# Tuning a nanobody against an SCP2 domain-containing protein

The target is an SCP2 domain-containing protein from Actinomycetes, possibly just one domain of it. The site spans helices, a strand and adjoining loops, offering a nanobody both nonpolar surface and polar partners.

Target sequence: MASLEQCRAAAEQLAARLRGDPATDKEPPDPDLIAAARVDRTLSCRLTDLGGFLSARLRDGALENITARAGEPPNPRADIRLAMTGDDLLRLADGSLALAAAMASGRVRVNASFKDLLRLRTLL

Starting nanobody: QVQLQESGGGLVQAGGSLRLSCAASGRTSGIYSTGWFRKAPGKEREFVAAINWRPGTIYYADSVKGRFAFSRDNAKNTVYLQMNSLKPEDTAVYYCVALVLDKTSDGRYKMPDYWGQGTQVTVSS

Computed backbone of the complex, before any changes:
Amino acid sequence: MASLEQCRAAAEQLAARLRGDPATDKEPPDPDLIAAARVDRTLSCRLTDLGGFLSARLRDGALENITARAGEPPNPRADIRLAMTGDDLLRLADGSLALAAAMASGRVRVNASFKDLLRLRTLL
Amino acid sequence: QVQLQESGGGLVQAGGSLRLSCAASGRTSGIYSTGWFRKAPGKEREFVAAINWRPGTIYYADSVKGRFAFSRDNAKNTVYLQMNSLKPEDTAVYYCVALVLDKTSDGRYKMPDYWGQGTQVTVSS
Repeated sequence: MASLEQCRAAAEQLAARLRGDPATDKEPPDPDLIAAARVDRTLSCRLTDLGGFLSARLRDGALENITARAGEPPNPRADIRLAMTGDDLLRLADGSLALAAAMASGRVRVNASFKDLLRLRTLL
Repeated sequence: QVQLQESGGGLVQAGGSLRLSCAASGRTSGIYSTGWFRKAPGKEREFVAAINWRPGTIYYADSVKGRFAFSRDNAKNTVYLQMNSLKPEDTAVYYCVALVLDKTSDGRYKMPDYWGQGTQVTVSS
């Protein structure tokens, strides 16, 4: 059973991977959609089995300012709102669960606009 | 594969209305989001409106809020864009776009975007 601090650390691990892994994306993004992905966005992730949430900022394809708090995400709501178990976040961080597979199966729920889904594509 | 077919474009005077349709066919069960972009000469493509199918939230660009209405007919795999109070600056080719969560034959997932051929909307002054 994951702890809130383990989940914060896992999110930091994911953030580091995004900064340092340029070789994994073989398909170039559509240039018209790159402009839509450049703005920064707020992000929250409810940890459905822990009674807590993570907050972060997604900017230029990087996750920043990751914090973990008990309770529910506050108003105003984040631009991109995720929900998953703490254990699934750990599996995302260690690579044993692919984000796209988790989205397809409903293990990770995503509430985001079309443009924000394009920004999340960088995490797949 | 997903195929998108737009219809409903045309020539209209300022203040008029048009309704665009976008019919989806092929492997439509993987569609995660469907929406509209437009392209005017000399400008980059601009987001207009879209739905995220889970949970069904509809989003609009600020430039069209209150004038354009997005709707759907799930039985026909079709989305619509009702465009009211049209202005000359709405003149563009309007593209339907779908963001699909797709599992490839090797077991990996991709999230490709599929685009229709576009339908011309021209608003005369």

All structures here are computed rather than measured, so read every effect on binding as a prediction.

At the start, the nanobody's three binding loops (CDR1, CDR2 and CDR3) and its framework gather around target Phe114, while CDR3 also reaches target Ala100 and Arg121. Every substitution is in the nanobody, and each candidate is compared with the reference, the best design so far.

## Phenylalanine at 99, leucine at 109

The predicted outcome of phenylalanine in place of Leu99 and leucine in place of Tyr109 is a large loss of binding. In the reference, Leu99 lies against target Phe114, Leu117 and Leu118, while Tyr109 covers target Ala100, Ala101 and Ala104. The candidate cannot be placed reliably and is dropped. Crowding at 99 or reduced coverage at 109 could be responsible.

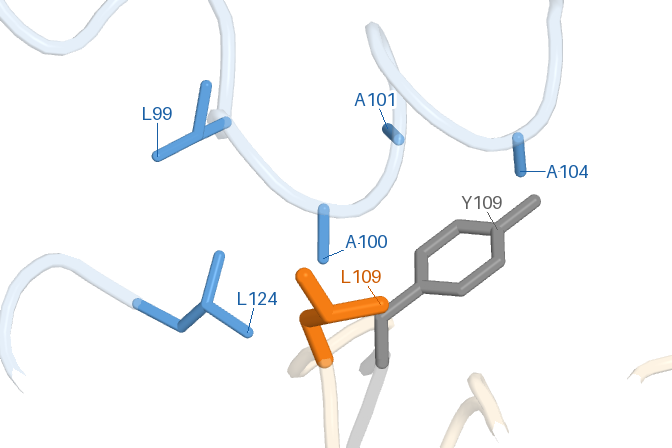
Leucine (orange) in place of Tyr109 (gray), overlaid on the earlier pose, with target Ala100, Ala101 and Ala104 (blue). Each close-up shows one of several predicted models, with close polar atoms joined by dashes; the discussion ignores those that don't recur across predictions.

## Leucine at 50, alanine at 54

Per the model, leucine in place of Ala50 with alanine in place of Arg54 probably lowers affinity. Ala50 sits against target Phe114, whereas Arg54 only grazes target Met103, Gly106 and Val110. Leucine may be too bulky, but the candidate's position is uncertain and neither change is isolated. The reference stands.

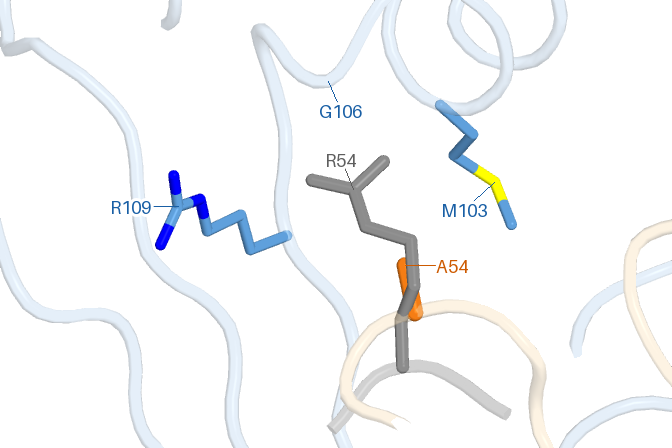
Alanine in place of Arg54, with target Met103, Gly106 and Arg109.

## Leucine at 97

Grafting leucine in place of Val97 onto the reference leaves its predicted grip about the same. Both side chains meet target Phe114, so the extra carbon seems to add little. Nanobody Pro55 also loses contact with target Asn111. Valine stays.

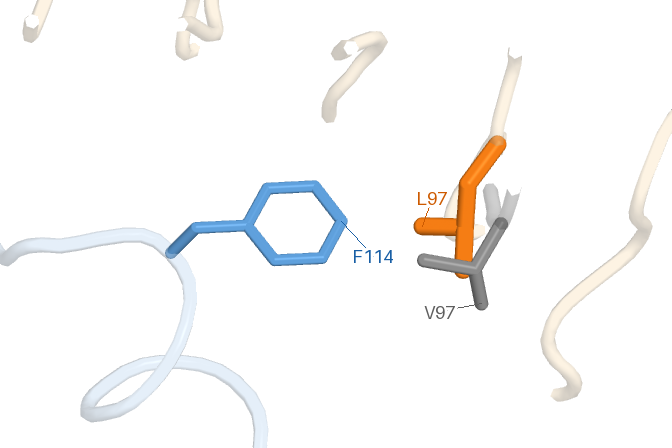
Leucine in place of Val97, with target Phe114.

## Tryptophan at 109

With tryptophan in place of Tyr109, the computed verdict for binding is improvement. Both rings rest on target Ala100, Ala101 and Ala104. Alanines make a shallow nonpolar surface, which the broader indole ring plausibly covers better. This candidate becomes the reference.

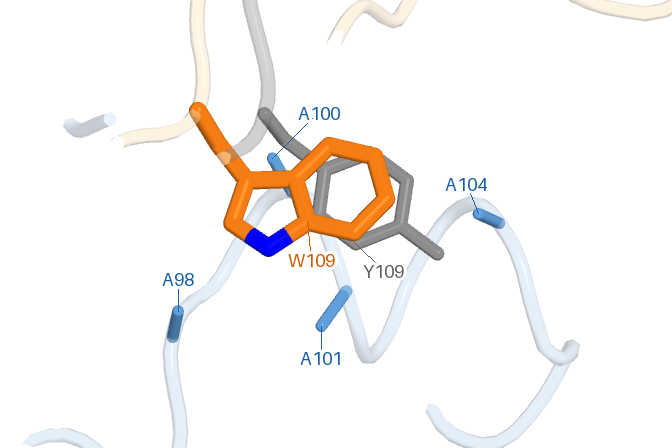
Tryptophan in place of Tyr109, with target Ala100, Ala101 and Ala104.

## Alanine at 33, isoleucine at 55

Alanine in place of Ser33 and isoleucine in place of Pro55: favorable for predicted binding. Alanine keeps serine's contact with target Phe114 while removing a hydroxyl beside that nonpolar ring. Isoleucine reaches target Asn111, whereas the reference's proline has no lasting contact. Either could explain the gain, and both are carried forward.

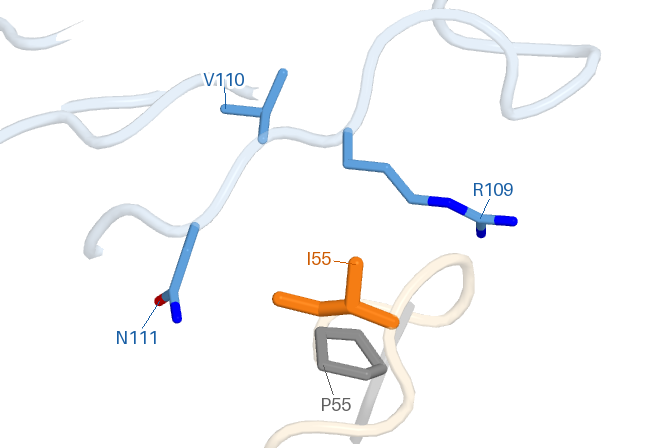
Isoleucine in place of Pro55, with target Arg109, Val110 and Asn111.

## Alanine at 32, valine at 55

The thing to know about alanine in place of Tyr32 and valine in place of Ile55 is that together they weaken the modeled interaction. Valine still meets target Asn111, but alanine gives up tyrosine's packing against target Met103 and Leu117. The missing ring is the likelier cause, even though nanobody Met111 now touches target Leu117. Neither substitution is kept.

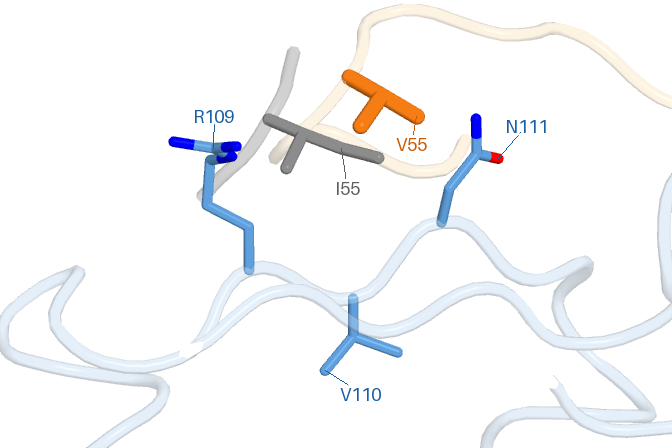
Valine in place of Ile55, with target Arg109, Val110 and Asn111.

## Tryptophan at 32, aspartate at 112, proline at 113

The outcome of tryptophan in place of Tyr32, aspartate in place of Pro112 and proline in place of Asp113 is a large predicted loss. In the reference, Tyr32 contacts target Met103 and Leu117, Pro112 brushes target Arg121, and Asp113 forms a salt bridge with that arginine. Proline cannot supply the charge, which may contribute, but no dependable complex emerges. The candidate is discarded.

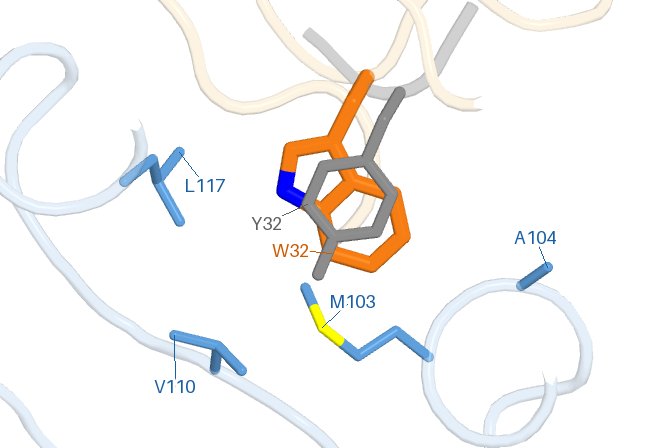
Tryptophan in place of Tyr32, with target Met103 and Leu117.

## Proline at 97

Per the model, proline in place of Val97 probably does not alter affinity. Contact with target Phe114 persists, apparently all this position needs. Nanobody Thr57 gains a hydrogen bond to target Asn111 and nanobody Asp113 meets target Leu118, while nanobody Arg45 loses a salt bridge to target Asp32. The reference is unchanged.

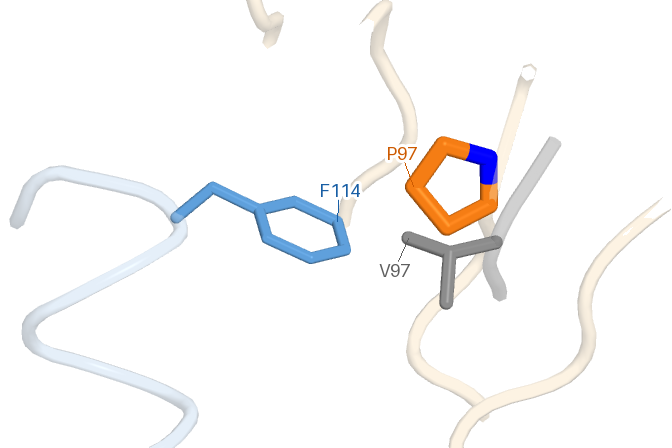
Proline in place of Val97, with target Phe114.

## Tryptophan at 33, tyrosines at 101 and 113

Introducing tryptophan in place of Ala33 and tyrosine in place of both Leu101 and Asp113 greatly loosens the predicted grip. The original residues engage target Phe114, Met103 with Ala104, and Arg121, respectively. The new rings may crowd the interface, and the charge is gone, but no trustworthy arrangement shows which matters. None is retained.

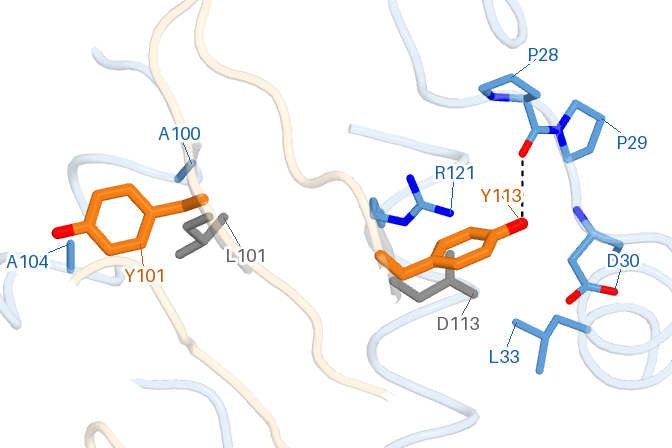
Tyrosine in place of Asp113 and Leu101, with target Ala104 and Arg121.

## Leucine at 32, arginine at 101

With leucine in place of Tyr32 and arginine in place of Leu101, the computed verdict is severe impairment. The old side chains together cover target Met103, Ala104 and Leu117, a nonpolar patch where a charge is probably unwelcome. The candidate's own contacts remain unresolved, and it is set aside.

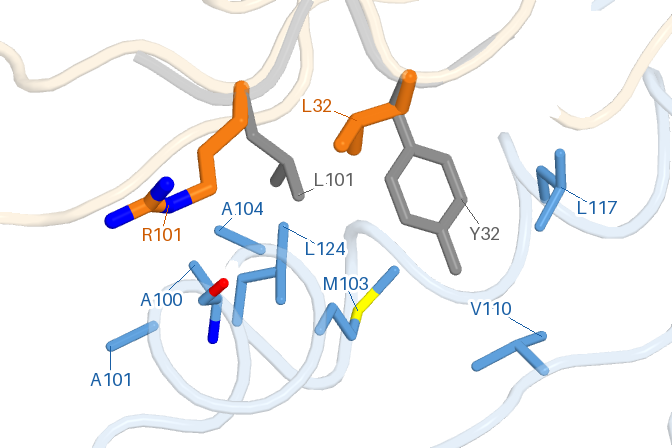
Arginine in place of Leu101 and leucine in place of Tyr32, overlaid on the earlier pose, with target Met103, Ala104 and Leu117.

## Glycine at 52

Glycine in place of Asn52: strongly unfavorable for predicted binding. Asparagine hydrogen-bonds to the backbone of target Val110, while glycine holds no stable contact and may make CDR2 floppier. Nanobody Arg108 also approaches the like-charged target Lys26, and nanobody Arg45 loses its bridge to target Asp32. Asparagine stays.

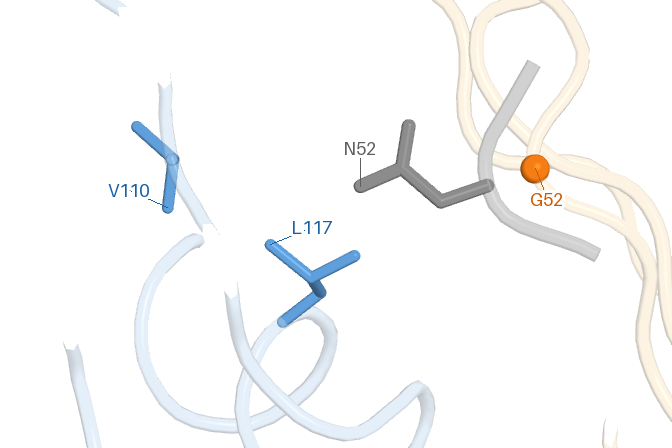
Glycine in place of Asn52, with target Val110 and Leu117.

## Leucine at 32, glutamine at 34, isoleucine at 59

Taken together, leucine in place of Tyr32, glutamine in place of Thr34 and isoleucine in place of Tyr59 greatly weaken the modeled interaction. Leucine keeps target Leu117 but loses Met103. Isoleucine forfeits a hydrogen bond to target Asn111 and merely skims Ser113, while position 34 grazes target Phe114 either way. These losses seem to outweigh new packing of nanobody Phe47 against target Lys115 and a salt bridge from nanobody Arg108 to target Asp25. The reference stands.

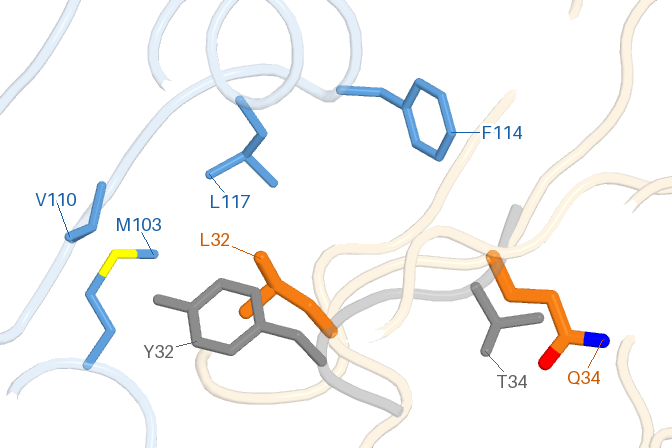
Leucine in place of Tyr32 and glutamine in place of Thr34, with target Met103, Phe114 and Leu117.

## Threonine at 55, phenylalanine at 59, glutamine at 113

The outcome of threonine in place of Ile55, phenylalanine in place of Tyr59 and glutamine in place of Asp113 is a predicted loss. Threonine still touches target Asn111, but phenylalanine trades a hydrogen bond to that residue for packing against target Ala112 and Ser113. Neutral glutamine reduces the salt bridge with target Arg121 to a glancing contact. Nanobody Phe47 gains target Lys115, apparently too little to replace the polar links. The candidate is dropped.

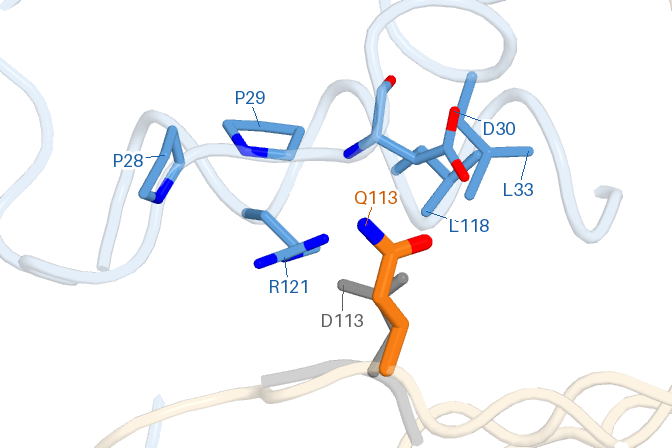
Glutamine in place of Asp113, with target Asp30, Leu33, Leu118 and Arg121.

## Tyrosine at 52, methionine at 99

Per the model, tyrosine in place of Asn52 with methionine in place of Leu99 probably lowers affinity sharply. Methionine preserves contact with target Phe114, Leu117 and Leu118. Tyrosine exchanges the bond to target Val110 for backbone hydrogen bonds to target Ala112, Ser113 and Phe114, plus added packing, and nanobody Arg54 meets target Ser105. These contacts do not readily explain the drop. Neither substitution is kept.

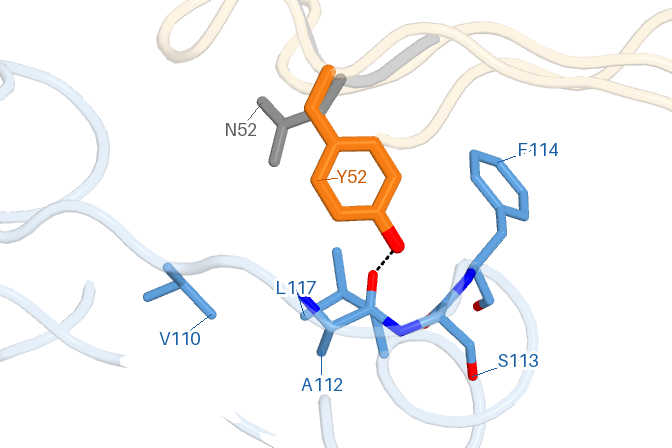
Tyrosine in place of Asn52, with target Val110, Ala112, Ser113 and Phe114.

## Valine at 57

Grafting valine in place of Thr57 onto the reference improves its predicted grip. Threonine has no persistent contact, and the similarly shaped but nonpolar valine only brushes target Asn111. Nanobody Arg45 also loses its bridge to target Asp32, so the contacts leave the gain unexplained. This candidate becomes the reference.

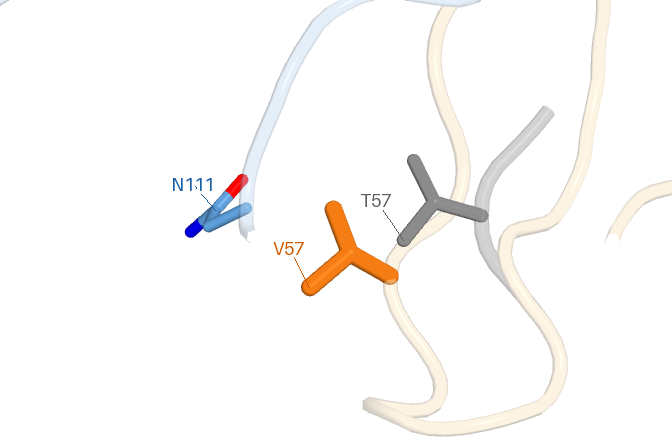
Valine in place of Thr57, with target Asn111.

## Aspartate at 56, serine at 106, lysine at 108

With aspartate in place of Gly56, serine in place of Asp106 and lysine in place of Arg108, the computed verdict is improvement. None of these positions consistently touches the target before or after. Loop shape or charge distribution might be involved, but no single substitution can take the credit. All are carried forward.

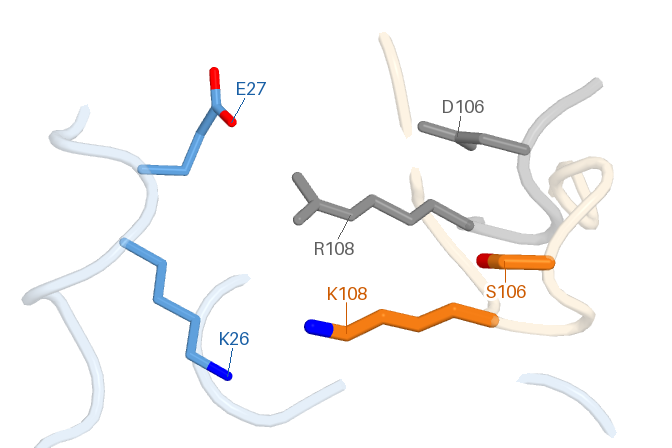
Lysine in place of Arg108 and serine in place of Asp106, with target Lys26 and Glu27.

## The resulting design

The best design overall carries Ala33, Ile55, Asp56, Val57, Ser106, Lys108 and Trp109. Its interface is modeled with confidence, and it is predicted to bind far better than the start.

Final nanobody: QVQLQESGGGLVQAGGSLRLSCAASGRTSGIYATGWFRKAPGKEREFVAAINWRIDVIYYADSVKGRFAFSRDNAKNTVYLQMNSLKPEDTAVYYCVALVLDKTSSGKWKMPDYWGQGTQVTVSS

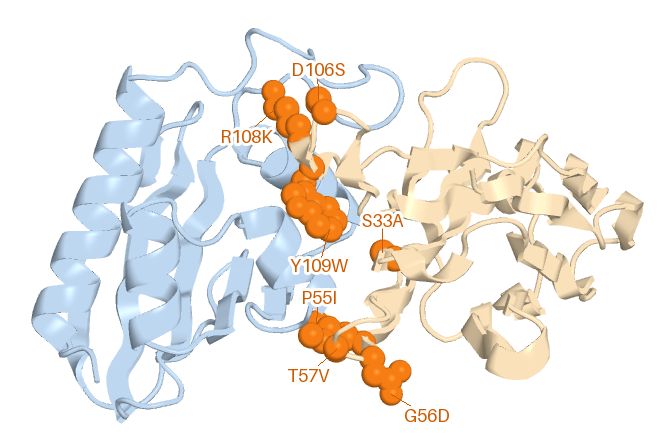
The final complex, with the target pale blue, the nanobody pale orange and side chains that differ from the start as orange spheres.

## What this target wants

The predictions favor nonpolar coverage of two patches. Around target Phe114, they favor small nanobody residues at 33 and 50 and leucine at 99, alongside framework Phe37 and Phe47, while 97 accepts valine, leucine or proline. Across target Ala100 to Ala104, they favor nanobody Tyr32, Leu101 and a broad ring at 109, where tryptophan helps on its own.

They also favor keeping the polar links: nanobody Asn52 to the target backbone, nanobody Tyr59 to target Asn111, and nanobody Asp113 to target Arg121. Near target Asn111, they prefer branched nonpolar side chains at nanobody positions 55 and 57.

The clearest thing to avoid is glycine at 52. Added bulk at 33, 50 or 99, a charge at 101, and replacing Tyr32, Tyr59 or Asp113 also accompany poorer predicted binding, although each appears only in combination with other substitutions.